# Designing a minibinder against an Actinomycetes arsenate reductase

Target sequence: MSMTNWAPEACTLPTAEQPFRVAEFDSLFAEHLQRVTRVDPATLDLTLAAEAHDTAADLTARETECCSFFRFELTPDGEHLGLRITVPPAHVDVLDALSARYG

Starting minibinder, 91 residues: NINFLISPRMSEAQVRRRARRLGLRMDDRLLELINRVYDLNESGRFSDKDVDRIRDLAERVARRQARGRDYEVHVAVKDGKIMVLITIAPP

This is the structural model for those sequences.
Amino acid sequence: MSMTNWAPEACTLPTAEQPFRVAEFDSLFAEHLQRVTRVDPATLDLTLAAEAHDTAADLTARETECCSFFRFELTPDGEHLGLRITVPPAHVDVLDALSARYG
Amino acid sequence: NINFLISPRMSEAQVRRRARRLGLRMDDRLLELINRVYDLNESGRFSDKDVDRIRDLAERVARRQARGRDYEVHVAVKDGKIMVLITIAPP
């Protein structure tokens, strides 16, 4: 099974850096991800541990810089951190890939 | 997969802690790889030959840690800093 980049054509991240970005998300979620909810085809809700806040904020900001179609919203909530990911309809397949990888 | 990342966004202590959490053997070669990447990045001055040496060392580390499993080594330079990623297939 080949691992596919979730948005190679719409993103400006150089190919050499893509494995590193995927590994950053993998590490963040392996350590802090508690729940994944597909709210609708264009919206994915992730629940993280509150300790993830600074790391998640930095990583998602950098992801938006290279893949501007992502909308990341962080909502601190006590011991939890909500991370909502929204994409345009043209990029629903990106959320499919993320949901398959982490859900 | 085990994803072991050495990134300038992580402190050396964070990298060592992550290696332990991933179950990697904390042997001399792994510690050497970590130390040398951070030394080169702190200096801010390294050549393509230095990067090649890091890649060779990372390959030897990955091979030993993988214990016969498939692995990949990625080494890149971004904003003047070396990054290393070792991935090892599950048992």

The site was a helical surface of the arsenate reductase, where nonpolar Pro19, Phe20 and Ala23 lay among acidic Glu17, Glu24, Asp26 and Glu31. The binder covered the nonpolar patch with its strands, set its first helix against target Ser27 and Glu31, and extended a loop toward target Asp58 and Arg62. Nothing here was measured: the structures were predicted, and every outcome was computed from them.

Mutations always refer to the binder, and each variant was compared with the parent sequence, meaning the best design up to that point.

## The strands and the adjoining loop

Leu5Val + His74Gln + Leu85Ile was far inferior to the starting design by the score. All three original strand residues had rested on target Phe20, with His74 and Leu85 also reaching target Pro19. The variant could not be placed reliably on the target. Beta-branched side chains and the loss of a ring may have spoiled the fit over this patch.

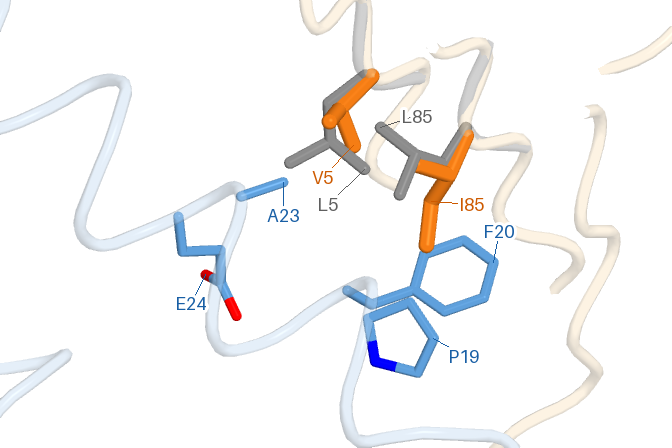
Leu85Ile and Leu5Val are overlaid on the parent pose near target Pro19, Phe20 and Ala23, with old side chains gray, new ones orange and target residues blue. In every panel, a dashed line is a polar contact in that particular model; the text counts only contacts that most of the models share.

Asn3Phe + Leu5Arg + Arg9Lys was inferior by the score. Phe3 lay against target Asp26 but could not keep the asparagine's hydrogen bond, and Arg5 contacted target Glu24 instead of Phe20. In the loop, Lys9 lost the salt bridge to target Asp58 while staying near the like charge of Arg62. Any of these changes could have contributed.

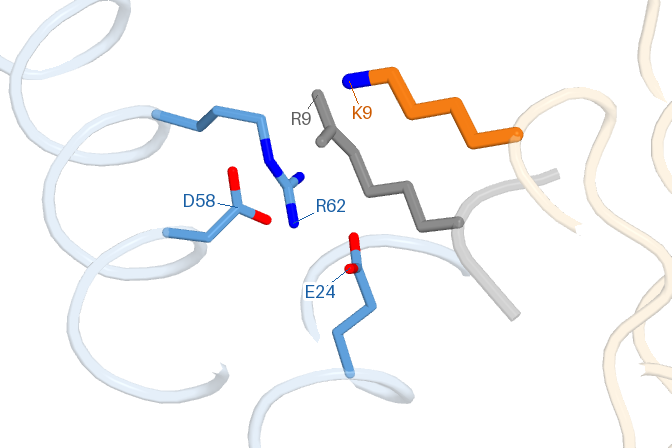
Arg9Lys is shown with target Glu24, Asp58 and Arg62.

By the score, Arg21Lys + Ala76Trp + Met83Val was far inferior. In the parent sequence, Arg21 had paired with target Glu31, while Ala76 and Met83 both touched target Phe20. No dependable pose emerged, so crowding by tryptophan and the shorter reach of valine were only possible explanations.

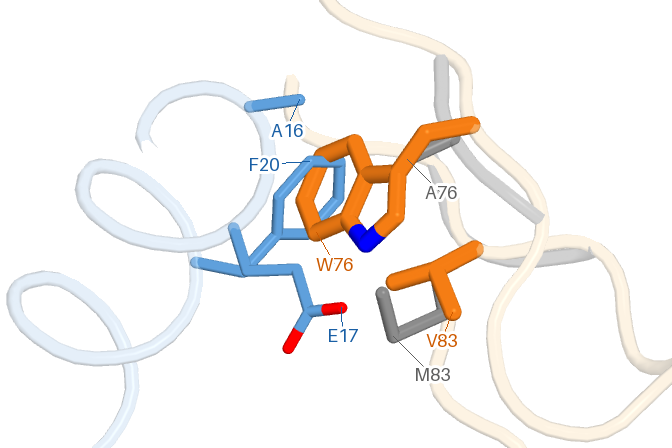
Ala76Trp and Met83Val are overlaid on the parent pose beside target Ala16, Glu17 and Phe20.

Arg9His + Leu31Met + Ala76Leu was far superior by the score and became the parent sequence. His9 gave up the salt bridge to target Asp58 but still leaned on Arg62, and a mostly neutral ring probably eased the repulsion there. Leu76 reached target Glu17 as well as Phe20, plausibly filling space that alanine had left open. Binder position 31, in the second helix, made no lasting contact before or after.

Elsewhere, binder Leu5 gained target Ala23 and Glu24, while His74 let go of target Pro19 and Leu85 of target Ala23. The gain could not be assigned to one mutation.

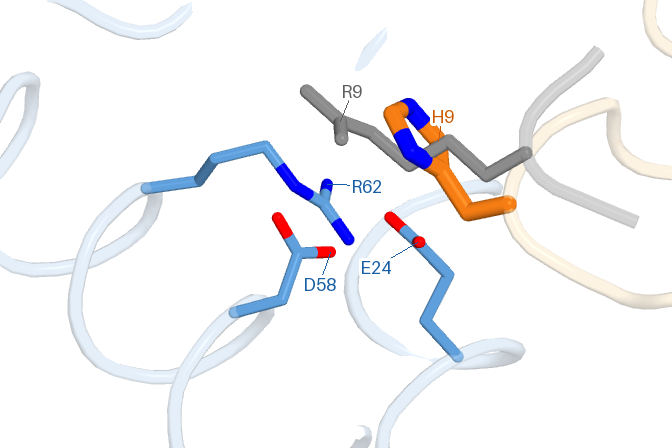
Arg9His is shown with target Glu24, Asp58 and Arg62.

## The nonpolar patch and its polar rim

Against this new parent sequence, Arg21Gln + Val84Arg + Leu85Gly was far inferior by the score. Arg21 had bonded to target Glu31 and the backbone of Ala30, Val84 had only grazed target Phe20, and Leu85 had covered target Pro19 and Phe20. The modelled complex became uncertain. Glycine removes a packing side chain and tends to destabilize strands, which made it a reasonable suspect.

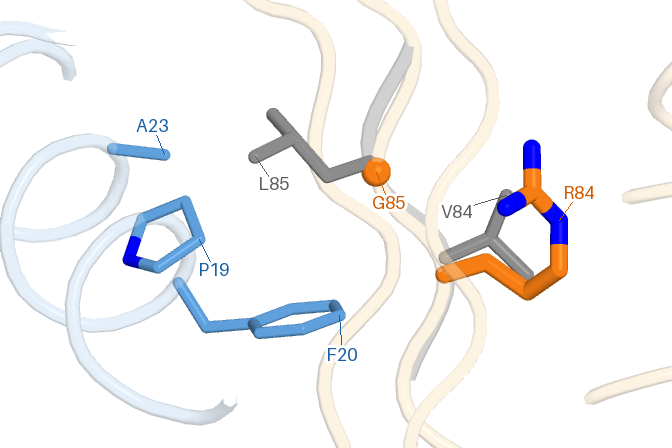
Leu85Gly and Val84Arg appear beside target Pro19, Phe20 and Ala23.

Asn3Leu + His9Asp proved inferior by the score. Leu3 exchanged the hydrogen bond to target Asp26 for packing against Ala23 and Asp26. Asp9 left target Arg62 and brought a negative charge close to Glu24. New contacts elsewhere, including a salt bridge from binder Arg18 to target Asp26, apparently did not compensate.

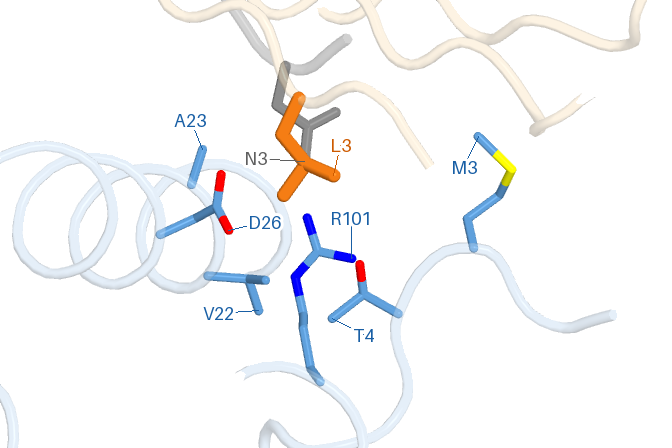
Asn3Leu is shown among target residues including Ala23, Asp26 and Arg101.

Arg18Val + Leu76Pro was about level by the score and was not kept. Val18 touched target Ser27 as arginine had, and Pro76 retained target Phe20 while losing Glu17. Proline usually suits strands poorly, but added contacts, from binder Asn3 to target Ala23 and from binder Arg21 to target Ala30 and Glu31, may have offset any cost.

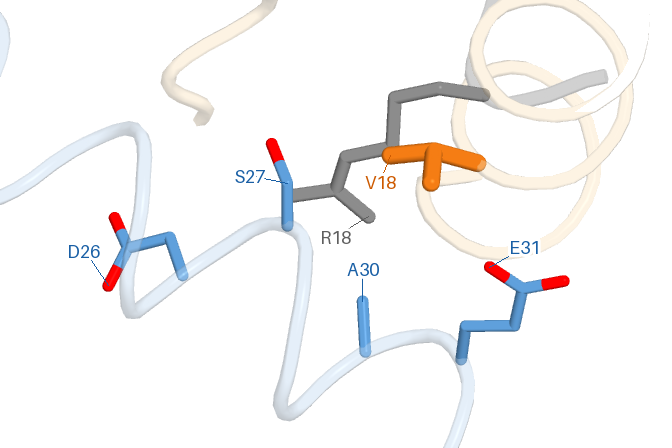
Arg18Val appears with target Asp26, Ser27, Ala30 and Glu31.

The score rated Ser7Arg + Met83Ile far inferior. Loop residue Ser7 had only brushed target Glu24, whereas Arg7 formed a salt bridge with it but also approached the positive charge of target Arg62. Ile83 still met target Phe20. The binder shifted, separating its His9 from target Arg62, its Leu5 from target Ala23 and its Arg17 from target Glu31, losses that probably outweighed the new ion pair.

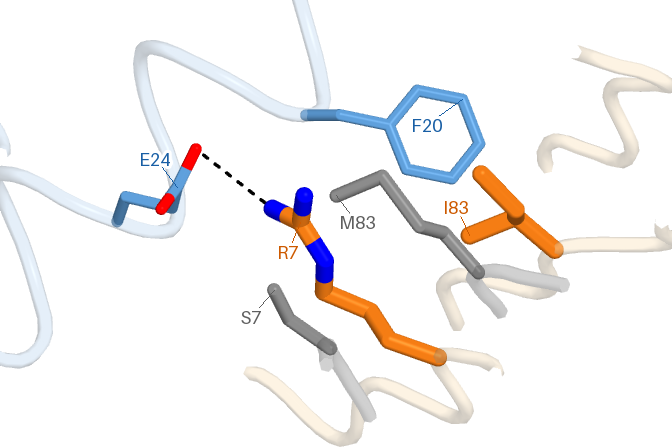
Ser7Arg and Met83Ile are shown with target Phe20 and Glu24.

Leu5Tyr + His9Glu was also far inferior by the score. Leu5 had nestled among target Phe20, Ala23 and Glu24, but the bulkier tyrosine merely skimmed Ala23 and Ser27. Glu9 lost the histidine's contact with target Arg62 and found no stable partner. The pose moved and binder Arg17 again parted from target Glu31, perhaps because tyrosine did not fit the leucine's space.

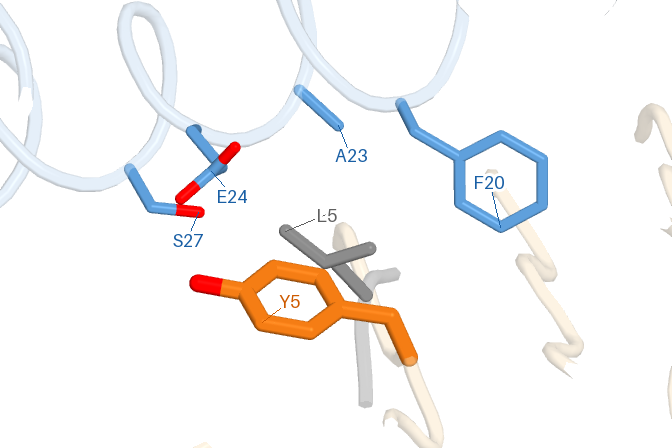
Leu5Tyr appears with target Phe20, Ala23, Glu24 and Ser27.

Leu5Phe + Arg18Leu + Leu76Gly came out far inferior by the score. Phe5 lay on target Ala23, Glu24 and Ser27 but missed Phe20. Leu18 kept only a faint contact with target Ser27, and Gly76 lost target Glu17 and scarcely reached Phe20. Uncovering that aromatic ring was a likely cost.

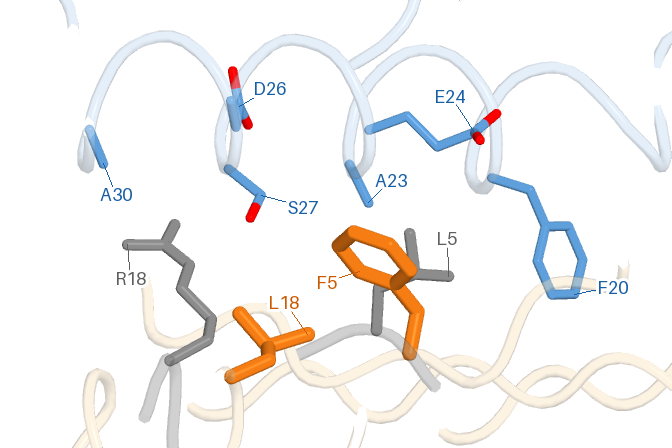
Leu5Phe and Arg18Leu are shown near target Phe20, Ala23, Glu24 and Ser27.

## The binder's helices and its second and third strands

Glu12Arg + Ala19Gly left the score essentially unchanged, and the parent sequence stayed. Neither of these first-helix positions held a steady contact with the target before or after, which probably explained the tolerance.

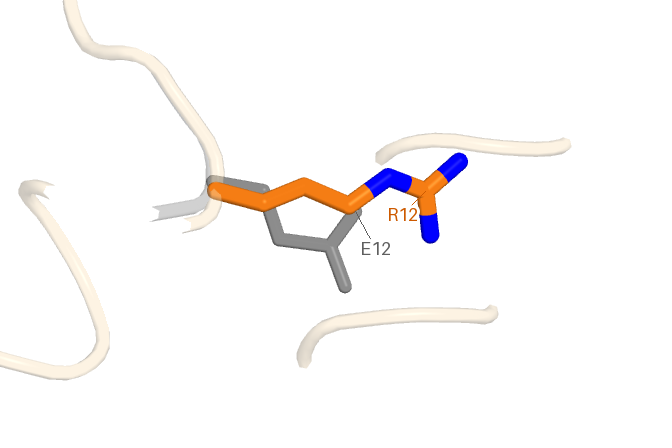
Glu12Arg is shown with no target residue near enough to draw.

Leu76Phe + Leu85Gln was far inferior by the score. Between them, the leucines had covered target Glu17, Pro19 and Phe20, and without them the prediction gave no trustworthy arrangement. A rigid ring may have crowded the patch, or a polar amide may have been costly to bury against it.

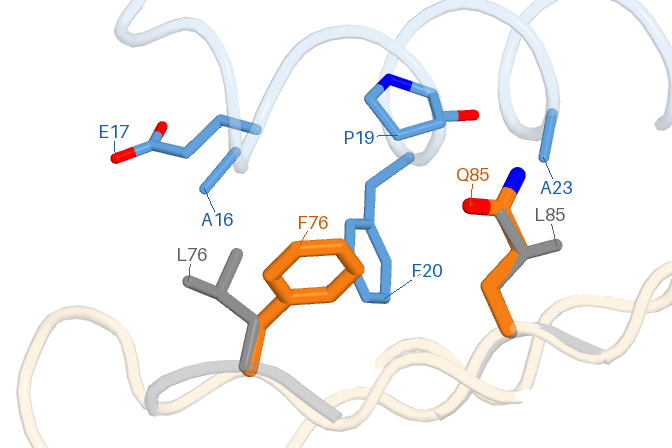
Leu85Gln and Leu76Phe are overlaid on the parent pose near target Glu17, Pro19, Phe20 and Ala23.

Arg21Asn + His74Met was superior by the score, and both mutations were carried forward. Asn21 dropped the arginine's bonds to target Ala30 and Glu31. Met74 reached target Pro19 as well as Phe20, and binder Leu85 regained target Ala23. A flexible nonpolar chain could have sealed the patch better than histidine, although neither mutation was tested alone.

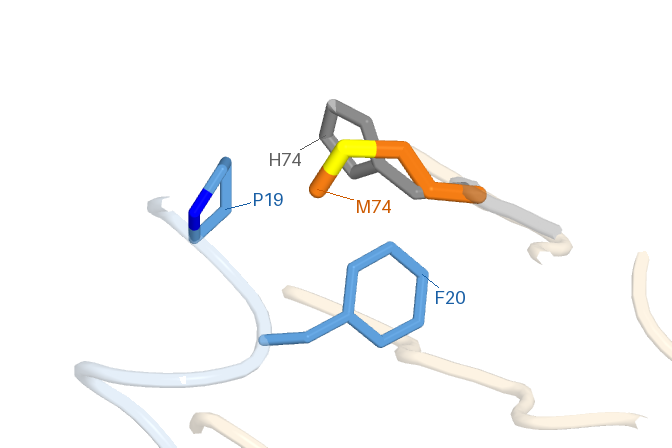
His74Met appears beside target Pro19 and Phe20.

Asn35Asp + Met74His was comparable to the updated parent sequence by the score and was not adopted. Binder position 35 had no regular target contact in either form. His74 kept target Phe20 but not Pro19, and binder Leu85 lost target Ala23, while binder Met10 and Thr87 picked up target Ser27 and Met3, respectively. Restoring histidine here without an evident penalty cautioned against crediting methionine alone for the preceding gain.

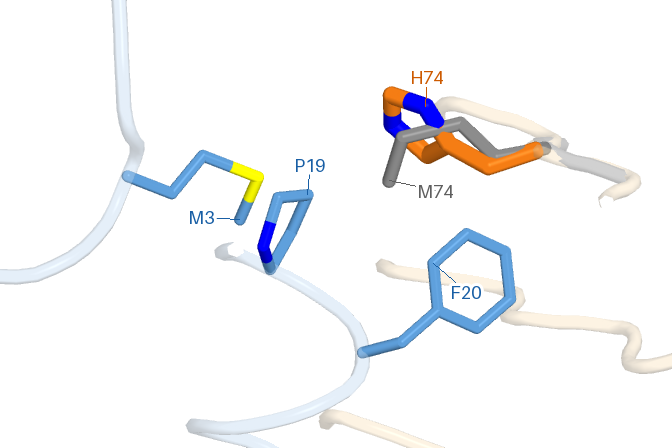
Met74His is shown with target Met3, Pro19 and Phe20.

## Target Phe20 and the surrounding charges

By the score, Leu5Gln + Arg18Glu + Leu85Gln was far inferior. Both leucines had pressed against target Phe20 and Ala23, and Arg18 against target Ser27. The variant had no convincing placement. It made the nonpolar face more polar and added an acid near an acidic surface, either of which could have hurt.

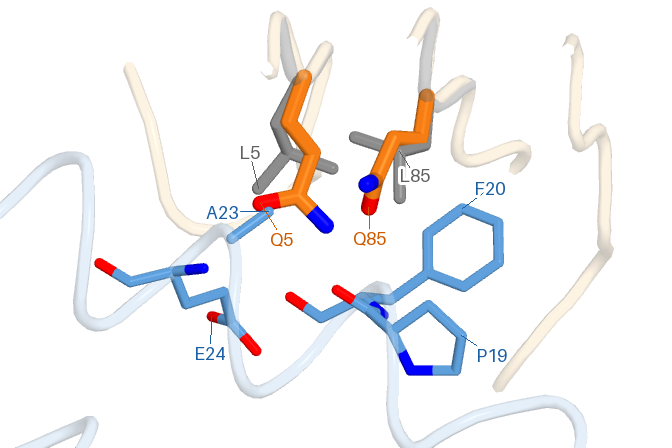
Leu5Gln and Leu85Gln are overlaid on the parent pose near target Pro19, Phe20, Ala23 and Glu24.

His9Arg + Val15Ala + Leu76Ala proved far inferior by the score. Arg9 recovered its salt bridge to target Asp58, along with the like-charge approach to Arg62. Ala76 kept target Phe20 but lost Glu17, and binder position 15 made no sustained contact either way. Since binder Met31 remained, this suggested that His9, Leu76 or both had driven the earlier gain, though Val15Ala could have had its own cost.

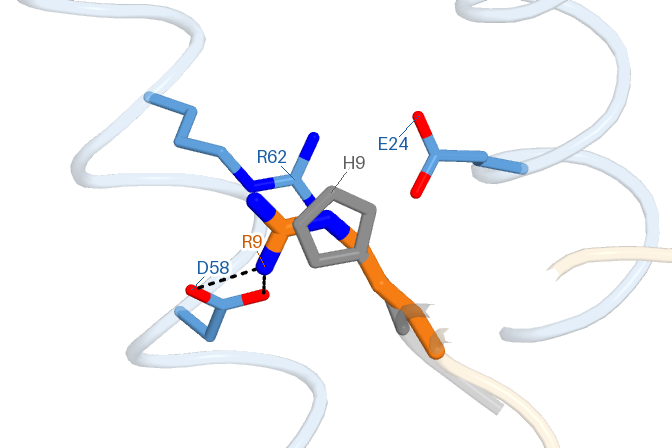
His9Arg appears with target Glu24, Asp58 and Arg62.

The score placed Arg17Pro + Leu85Val as far inferior. Pro17 removed a salt bridge to target Glu31 and may have distorted the binder's first helix. The shorter Val85 held target Phe20 and Ala23 but no longer reached Pro19, and binder Leu5 also slipped off target Phe20.

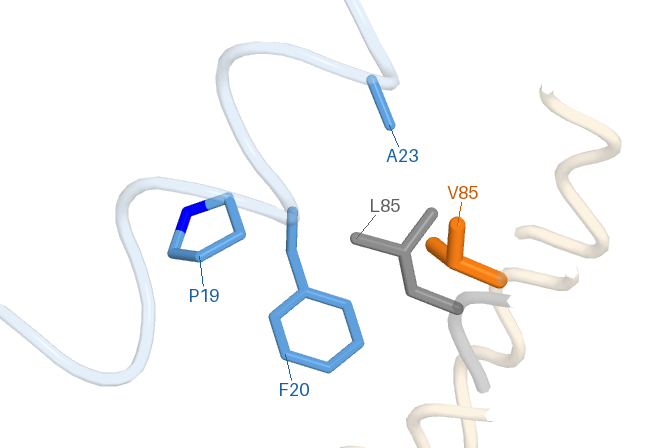
Leu85Val is shown with target Pro19, Phe20 and Ala23.

## What the target wants from a binder

The best design carried Arg9His + Arg21Asn + Leu31Met + His74Met + Ala76Leu. It was far superior to the start by the score, and its interface was predicted with confidence.

Final sequence: NINFLISPHMSEAQVRRRARNLGLRMDDRLMELINRVYDLNESGRFSDKDVDRIRDLAERVARRQARGRDYEVMVLVKDGKIMVLITIAPP

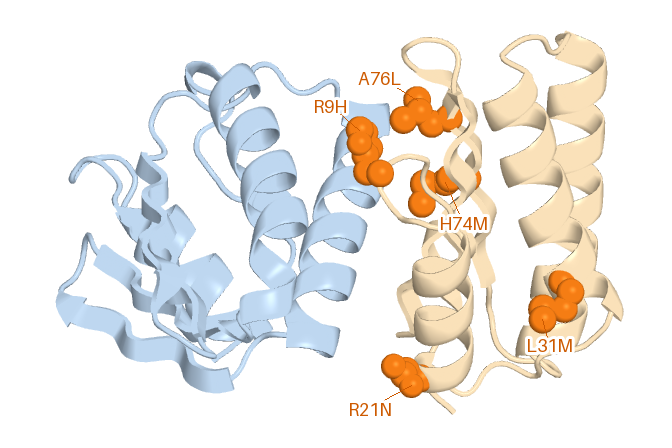
The whole final complex is shown with the target pale blue, the binder pale orange and side chains that differ from the start as orange spheres.

The predictions favored an aliphatic surface over target Pro19, Phe20 and Ala23, built from binder Leu5, Met74, Leu76, Met83 and Leu85. Every variant replacing Leu5, Met83 or Leu85 was inferior, although each carried other mutations too. Position 74 tolerated histidine in one variant, and position 76 proline in another.

At the rim, the favored design kept a hydrogen bond from Asn3 to target Asp26, salt bridges from Arg17 to target Glu31 and from Lys78 to target Glu17, and a largely neutral His9 against target Arg62. The salt bridge from binder Arg21 was dispensable. Within the combinations tried, the predictions favored avoiding charge at binder position 9, aromatic bulk at 5 and 76, and polar or shortened side chains at 5 and 85.